Designing a nanobody against holo-[acyl-carrier-protein] synthase

The target is holo-[acyl-carrier-protein] synthase: MIIGVGIDVVDIARFGETLHRTPALLDRLFTEEERGLGIASLAARFATKEALAKALGAPVGLHWTDARVVTNDDGKPSLEIGGSVQARANDLGVDSFHVSMSHDAGVASAIVIAEG

The starting nanobody, numbered sequentially along its chain, is: QVQLVETGGGLVQPGGSLRLSCTASGFTFGEYYMNWVRQAPGKGLEWLSGIDDDGSSAYYADSVKGRFTISRDNAKNTLYLQMNSLQPDDTAVYFCAKGSRFGLPVTPGDPGAIWGQGTQVTVSS

Modelled complex:
Amino acid sequence: MIIGVGIDVVDIARFGETLHRTPALLDRLFTEEERGLGIASLAARFATKEALAKALGAPVGLHWTDARVVTNDDGKPSLEIGGSVQARANDLGVDSFHVSMSHDAGVASAIVIAEG
Amino acid sequence: QVQLVETGGGLVQPGGSLRLSCTASGFTFGEYYMNWVRQAPGKGLEWLSGIDDDGSSAYYADSVKGRFTISRDNAKNTLYLQMNSLQPDDTAVYFCAKGSRFGLPVTPGDPGAIWGQGTQVTVSS
Repeated sequence: MIIGVGIDVVDIARFGETLHRTPALLDRLFTEEERGLGIASLAARFATKEALAKALGAPVGLHWTDARVVTNDDGKPSLEIGGSVQARANDLGVDSFHVSMSHDAGVASAIVIAEG
Repeated sequence: QVQLVETGGGLVQPGGSLRLSCTASGFTFGEYYMNWVRQAPGKGLEWLSGIDDDGSSAYYADSVKGRFTISRDNAKNTLYLQMNSLQPDDTAVYFCAKGSRFGLPVTPGDPGAIWGQGTQVTVSS
């Protein structure tokens, strides 16, 4: 059963400018494993985390680093969650997520579907 | 296993050109900012160039700007460095590198950085 859906779109150039202007933001938004990615890929991950928050009902108190986007050998994305994100997913009865990410034309986009 | 393998080095005359290649495996190459660095005899590492994950923006040290061109082919998991107008002080071992953090030059102290074995470029008459 679908419990929530979220979508988000991020301007890649503007997001890159924000990270350059505020280097500490990289640590607040991304796990250590994500921080070495290039800017289009970081923007897509940010879009995914925004979409995840929306799929979970946009609650207060979610920590950005409690979610990590991982890719398999073919580049297919999935979510690893813990902490505050796991707690919210448990409260809603969510036991799985579906993720798609893309970037083109200067934007990154993502959709997250929460199922339970 | 993350691996980077550099090829294309060799002996070239002053004013000559070489194209270096770096083949990547063991990670999703197309998602990472990638770098070229070099080490001349008896010197430390010098960052030369970097390129965004989708190839949209490239960056160069002043010492090579206008002479070197970084590019990538994400379908082939390959990073390139086209080097033109080579001079004797370009003689070095050239490395391809994956850094651990967006926006920082790759340095010897970066514990998360992955380096290739290097390819020797010698510019000599």

Every structure and every effect on binding described here is computed rather than measured.

Problem: Would F102Y and P108E, both in the nanobody's CDR3, help or hurt the predicted interaction with the target?

Solution: They help, and both are carried forward. Like the phenylalanine before it, Tyr102 rests on the target's hydrophobic Leu19, Ile39 and Leu42 and shares a backbone hydrogen bond with Arg35, though it gives up His20 and Leu26. Position 108 has no lasting contact before or after, so the contacts do not explain the gain.

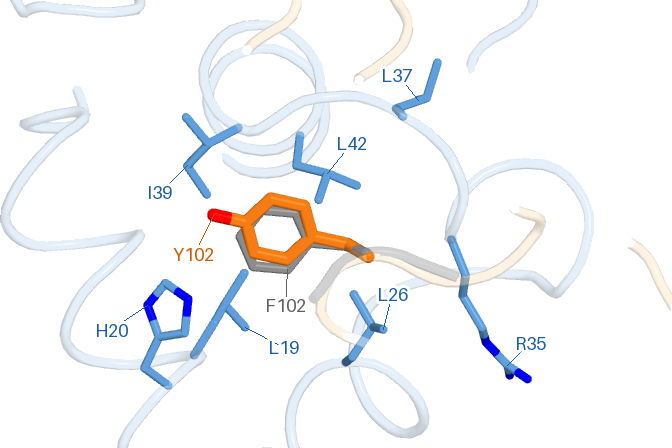
F102Y beside target Leu19, Ile39 and Leu42, with the old side chain gray, the new one orange and target residues blue. Each close-up shows one of several predicted models, with close polar atoms joined by dashes; the text goes by what most predictions agree on, which may be fewer bonds.

Problem: Does a design with G30R, E31Y and Y32I in CDR1, plus Y102I, lose affinity?

Solution: Yes, much of the predicted affinity is lost, and no reliable pose emerges. The nanobody's Glu31 had formed a salt bridge with target Arg45, and its Tyr32 had lain against target Gly36 and Leu37. Removing that charge and ring may hurt, but no edit can be blamed alone.

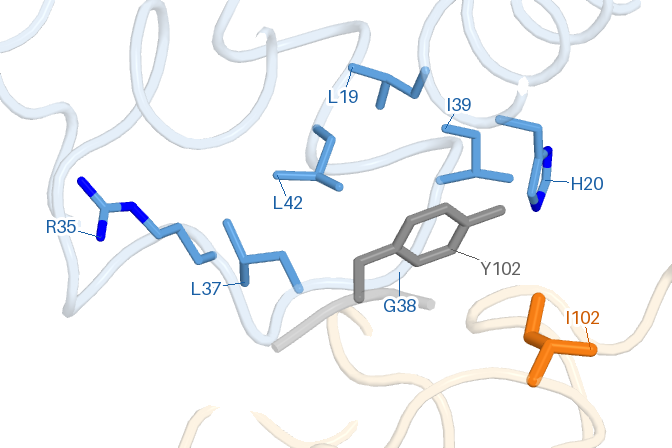
Y102I laid onto the earlier pose, near target Leu19, Ile39 and Leu42.

Problem: If a design with G30S and Y33R in CDR1 and Y102F and P111E in CDR3 were built, would it beat the best design so far?

Solution: Probably not; it is predicted to fall far short, with no dependable placement on the target. Phe102 fitted the starting nanobody, which casts suspicion on the other edits. Arg33, for instance, brings a charge where tyrosine had brushed the target's uncharged Gly36, Leu37 and Gly38.

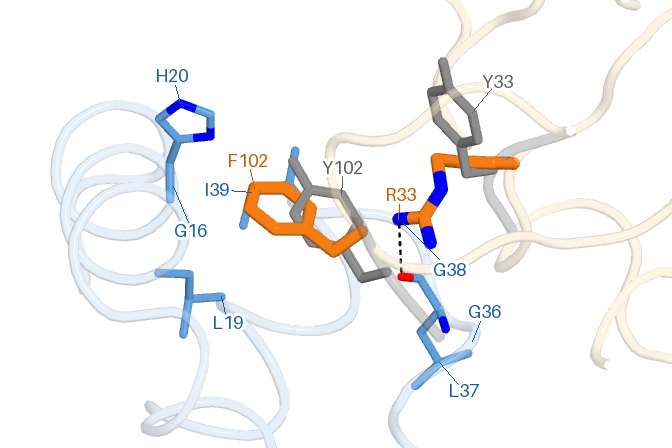
Y102F and Y33R with target Leu19, Gly36, Leu37 and Ile39.

Problem: Explain whether G30I, E31D, D53R and Y102I together gain or lose affinity against the best design so far.

Solution: They lose heavily in predicted affinity, and the pose is uncertain. Asp53, in CDR2, had hydrogen-bonded to the backbone of target Ala40 and Ser41 and to the Ser41 side chain. A short carboxylate suits such a cluster of donors, whereas a long, positive arginine probably does not, although the other edits may share the blame.

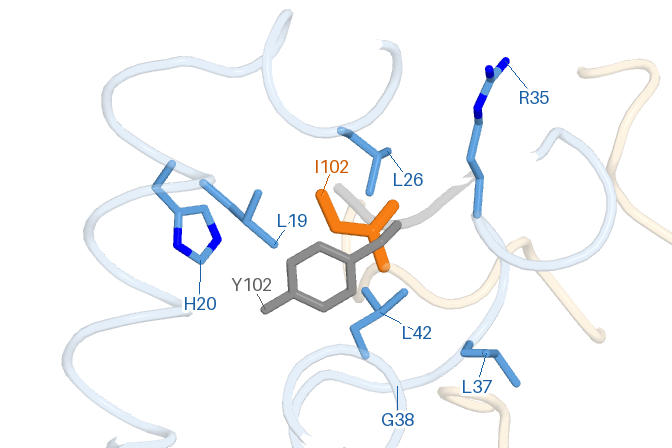
Y102I superimposed on the earlier pose, near target Leu19, Leu26 and Leu42.

Problem: Would G99A and S100A, in CDR3, help or hurt?

Solution: They hurt predicted binding badly. Position 99 still grazes target Gly36, position 100 keeps its backbone hydrogen bond to that residue, and the nanobody's Tyr102 even adds contact with target Gly38. Nothing in these contacts accounts for the drop.

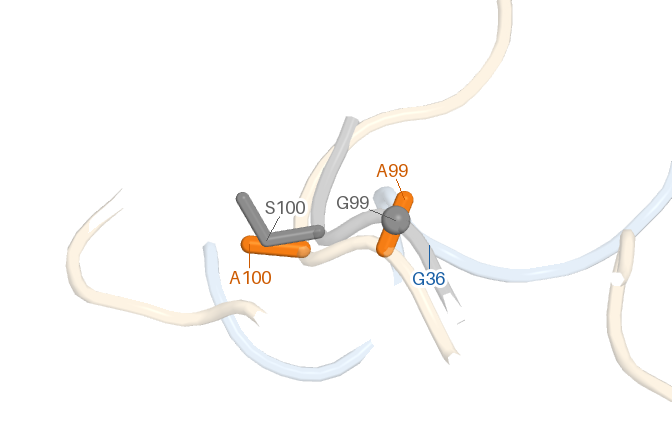
S100A and G99A beside target Gly36.

Problem: Does the design with E31W and Y32L lose affinity for the target?

Solution: Yes, the computed loss is large, and no convincing complex forms. Tryptophan cannot reproduce Glu31's salt bridge to target Arg45 and may also forfeit its hydrogen bond to Thr71. Leucine lacks the flat face that Tyr32 had offered the target's loop. Either edit could be responsible.

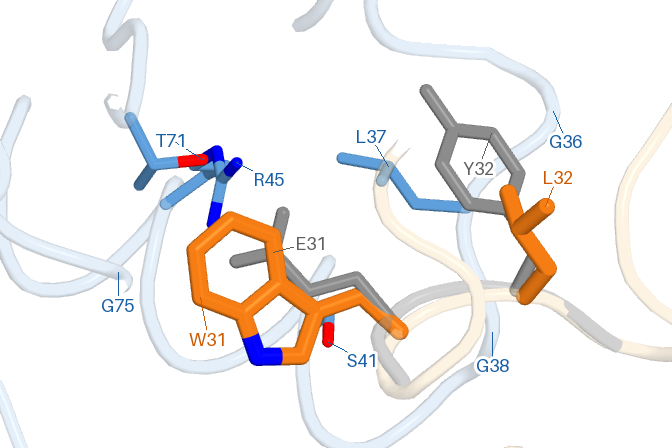
E31W and Y32L laid onto the earlier pose, with target Leu37, Arg45 and Thr71.

Problem: Assuming a design with Y32Q, D52W, G99Q and Y102S were built, would it outdo the best design so far?

Solution: Probably not; it is modelled to bind less well, in a shifted pose. Trp52, in CDR2, takes over target Leu19, Ile39 and Leu42, while little Ser102 hydrogen-bonds to the target backbone from Arg35 to Leu37. Meanwhile Gln32 only skims the target, Gln99 has no steady contact, and Glu31 loses target Ser41 and Arg45. Covering the hydrophobic patch from another loop apparently does not repay what CDR1 gives up.

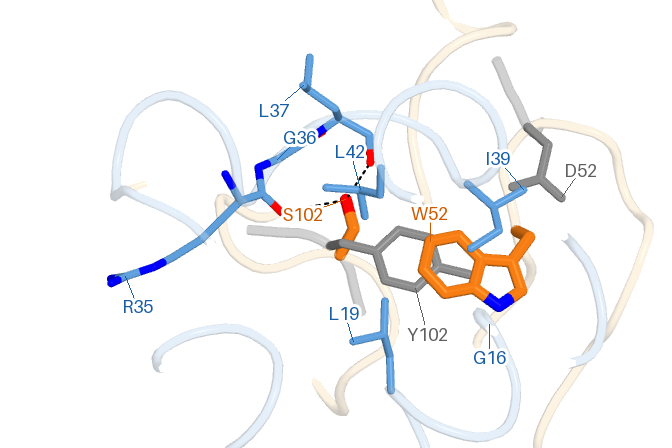
Y102S and D52W with target Leu19, Arg35, Ile39 and Leu42.

Problem: Explain whether affinity rises or falls with D52I, D53Y and D54H in CDR2 and R101M in CDR3.

Solution: Predicted affinity falls steeply, and the nanobody cannot be placed with confidence. The edits remove the Asp53 carboxylate beside target Ala40 and Ser41, along with both flanking acids. Methionine might mimic Arg101's packing against target Leu26, but cannot replace its salt bridge to Asp27.

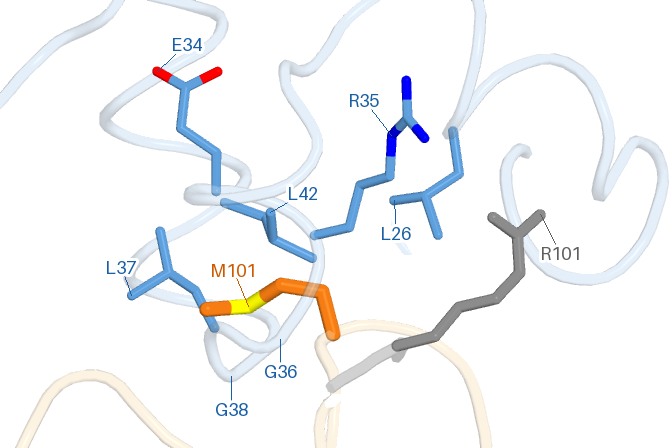
R101M overlaid on the earlier pose, near target Leu26 and Arg35.

Problem: Would G99R and S100D help or hurt the interaction?

Solution: They hurt it severely in the prediction, leaving no trustworthy pose. The nanobody's small Gly99 and Ser100 had sat beside target Gly36. Larger, charged side chains may crowd that approach or reshape CDR3.

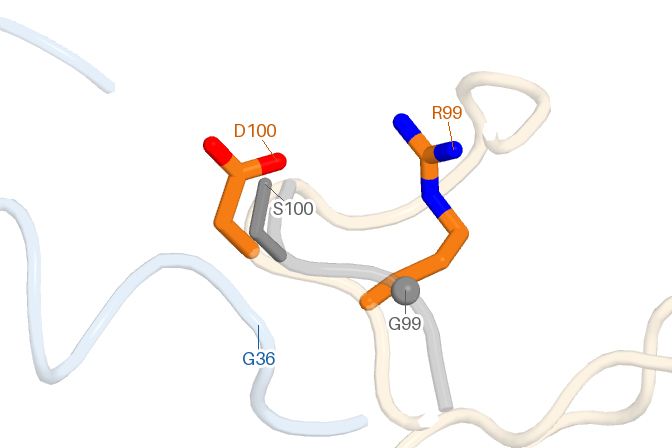
S100D and G99R next to target Gly36.

Problem: Does the design with D52L and R101D lose affinity?

Solution: Yes, it is expected to lose a great deal, and its pose is unresolved. Asp52 had only brushed target Ile39, whereas Arg101 had paired with target Asp27. Turning that attraction into repulsion is a plausible cause, though the edits are not separated.

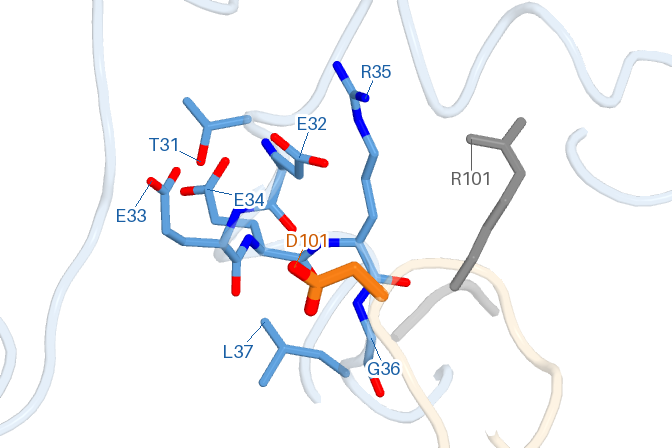
R101D laid onto the earlier pose, near target Glu33, Glu34 and Arg35.

Problem: Were a design with E31D and Y102R built, would it bind better than the best design so far?

Solution: Probably not; it is predicted to trail far behind, without a settled pose. Asp31 keeps the charge but may be too short to reach target Arg45 and Thr71. Arg102 puts a charge where a ring had covered the target's hydrophobic patch, which is likely a poor match.

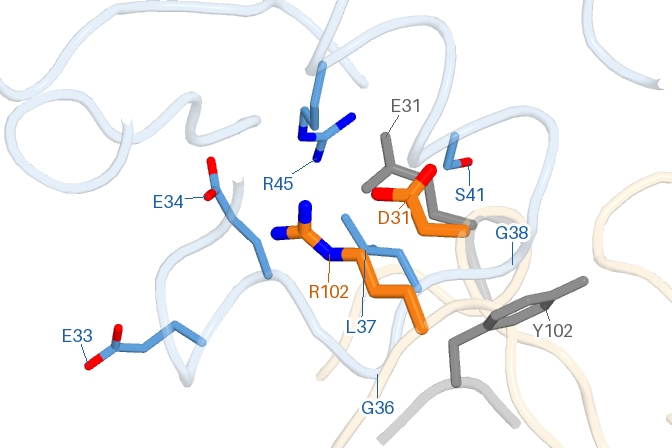
Y102R and E31D on the earlier pose, with target Leu37, Ser41 and Arg45.

Problem: Explain whether the design with Y33L and S100A gains or loses affinity.

Solution: It gains predicted affinity and becomes the best design so far. Leu33 lightly touches only target Gly38, and Ala100 keeps the backbone hydrogen bond to target Gly36, which needs no serine hydroxyl. The nanobody's Asp54 now settles against target Ala40. Perhaps a smaller residue 33 lets CDR2 sit closer.

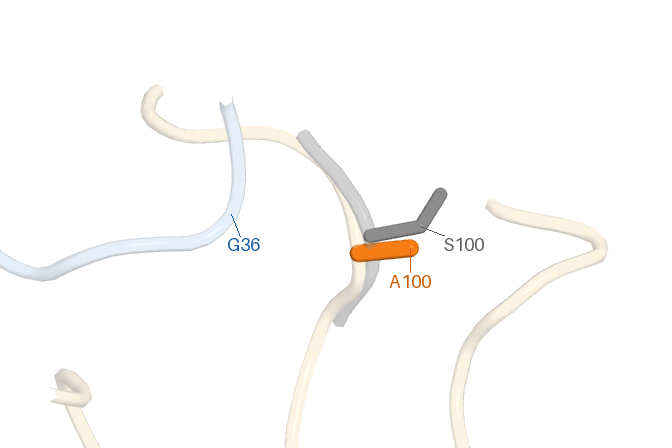
S100A beside target Gly36.

Problem: Would adding L33A, G99A, L104K and P111K help or hurt?

Solution: They help predicted binding, and all are carried forward. Ala33 still grazes target Gly38, while Ala99, Lys104 and Lys111 in CDR3 make no lasting contact. Glu31 gains packing against target Leu37, and Ala100 loses its bond to target Gly36, an exchange that does not clearly explain the gain. Notice that Ala99 and Ala100 together fared badly when position 33 was tyrosine, so their effect seems to depend on the rest of the nanobody.

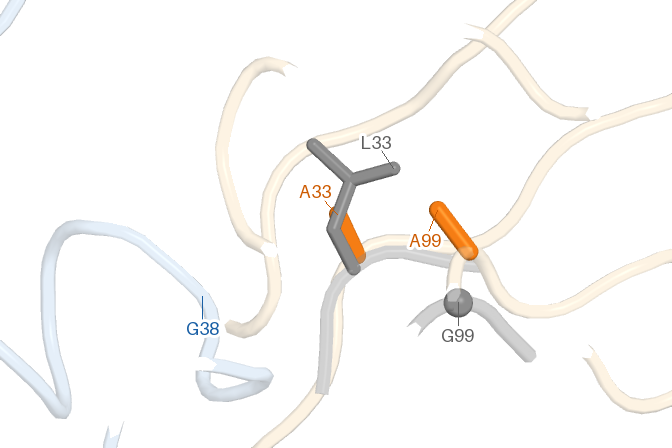
L33A and G99A with target Gly38.

Problem: Do G30S and A33F cost this design affinity?

Solution: Yes, the predicted cost is large. Ser30, like glycine, merely skims target Ser41, and Phe33 brushes the target's loop. Ala100 regains its bond to target Gly36, and Arg101 and Tyr102 add contacts, but Glu31 loses target Leu37 and Asp54 loses target Ala40. An aromatic residue 33 has again fared badly alongside Ala99, hinting at crowding, although G30S may contribute.

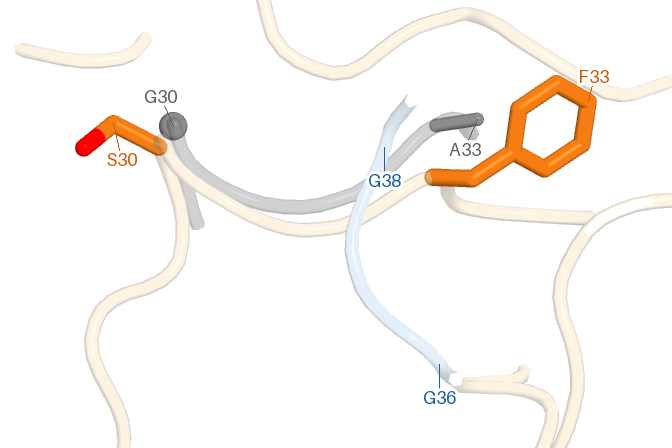
A33F and G30S with target Gly36 and Gly38.

Problem: Assuming a design with A33E and Y102F were built, would it beat the best design so far?

Solution: Probably not; its computed binding is weaker. Phe102 recovers target His20 and Leu26, and Glu33 just reaches target Gly38, as alanine did. Broader contact does not ensure a better design. A charge at 33 may be unwelcome, or the tyrosine hydroxyl may matter.

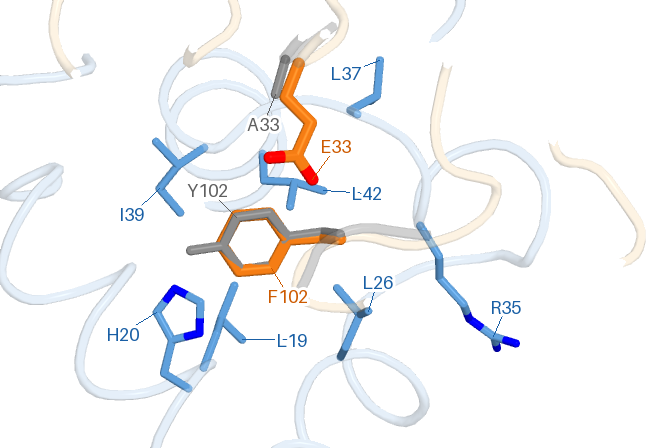
Y102F and A33E with target Leu19, His20, Leu26 and Ile39.

Problem: Explain whether D53A and R101W raise or lower affinity compared with the best design so far.

Solution: They lower predicted affinity sharply, and no credible pose remains. Alanine cannot make Asp53's side-chain hydrogen bonds to target Ile39, Ala40 and Ser41, and tryptophan has no charge to offer target Asp27. The nanobody probably loses a polar anchor in each loop.

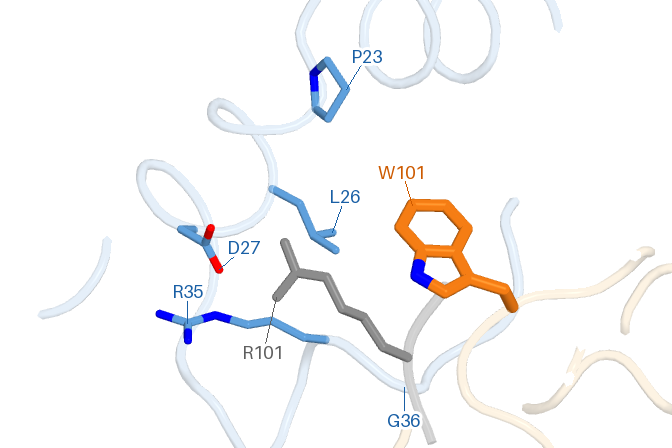
R101W superimposed on the earlier pose, near target Pro23, Leu26 and Asp27.

Problem: Would E31W and Y102Q help or hurt?

Solution: They hurt modelled binding greatly. The backbone hydrogen bonds to target Gly38 and Arg35 survive, but Trp31 loses target Arg45 and Thr71, and Gln102 loses target Leu19 while still touching Ile39 and Leu42. Backbone pairing seems insufficient without suitable side chains.

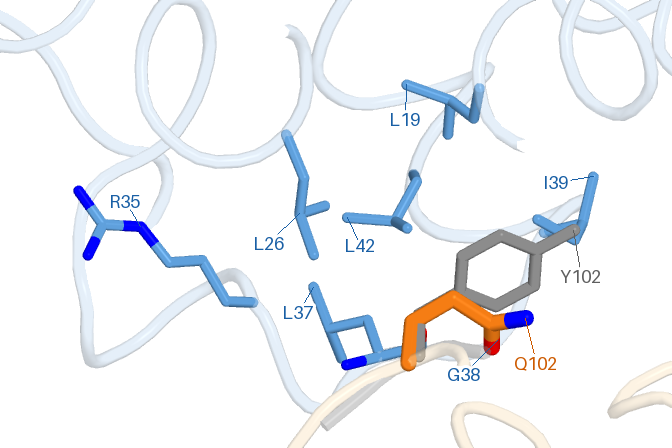
Y102Q with target Leu19, Arg35, Ile39 and Leu42.

The best design overall carries Y33A, G99A, S100A, F102Y, L104K, P108E and P111K. Its interface is modelled with confidence, and it is predicted to bind far better than the starting nanobody.

Its sequence is: QVQLVETGGGLVQPGGSLRLSCTASGFTFGEYAMNWVRQAPGKGLEWLSGIDDDGSSAYYADSVKGRFTISRDNAKNTLYLQMNSLQPDDTAVYFCAKAARYGKPVTEGDKGAIWGQGTQVTVSS

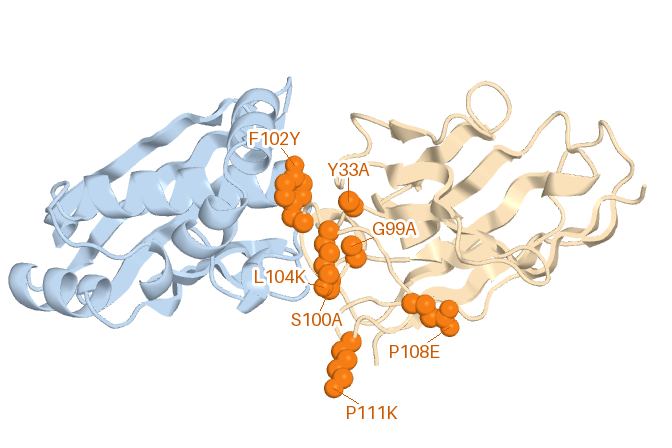
The final complex, with the target pale blue, the nanobody pale orange and side chains that differ from the start as orange spheres.

What, then, does this target want from a binder? The predictions favor a nanobody that surrounds the target's Gly36 to Gly38 loop and grips the helices on either side. In CDR1, they favor Glu31 reaching target Arg45 and Thr71, with Tyr32 lying against the loop. In CDR2, they favor Asp53 hydrogen-bonding to target Ile39, Ala40 and Ser41, with Asp54 resting on target Ala40 and His103. In CDR3, they favor a positive Arg101 for target Asp27 and an aromatic ring at 102, tyrosine in the best design, over target Leu19, Ile39 and Leu42.

Around these anchors, the predictions favor small, uncharged residues at nanobody positions 33, 99 and 100. They disfavor replacing Glu31, Asp53 or Arg101, removing the ring at 32 or 102, placing a charge at 33, and combining an aromatic residue 33 with Ala99. Because the edits always come in groups, each preference is an inference from combinations.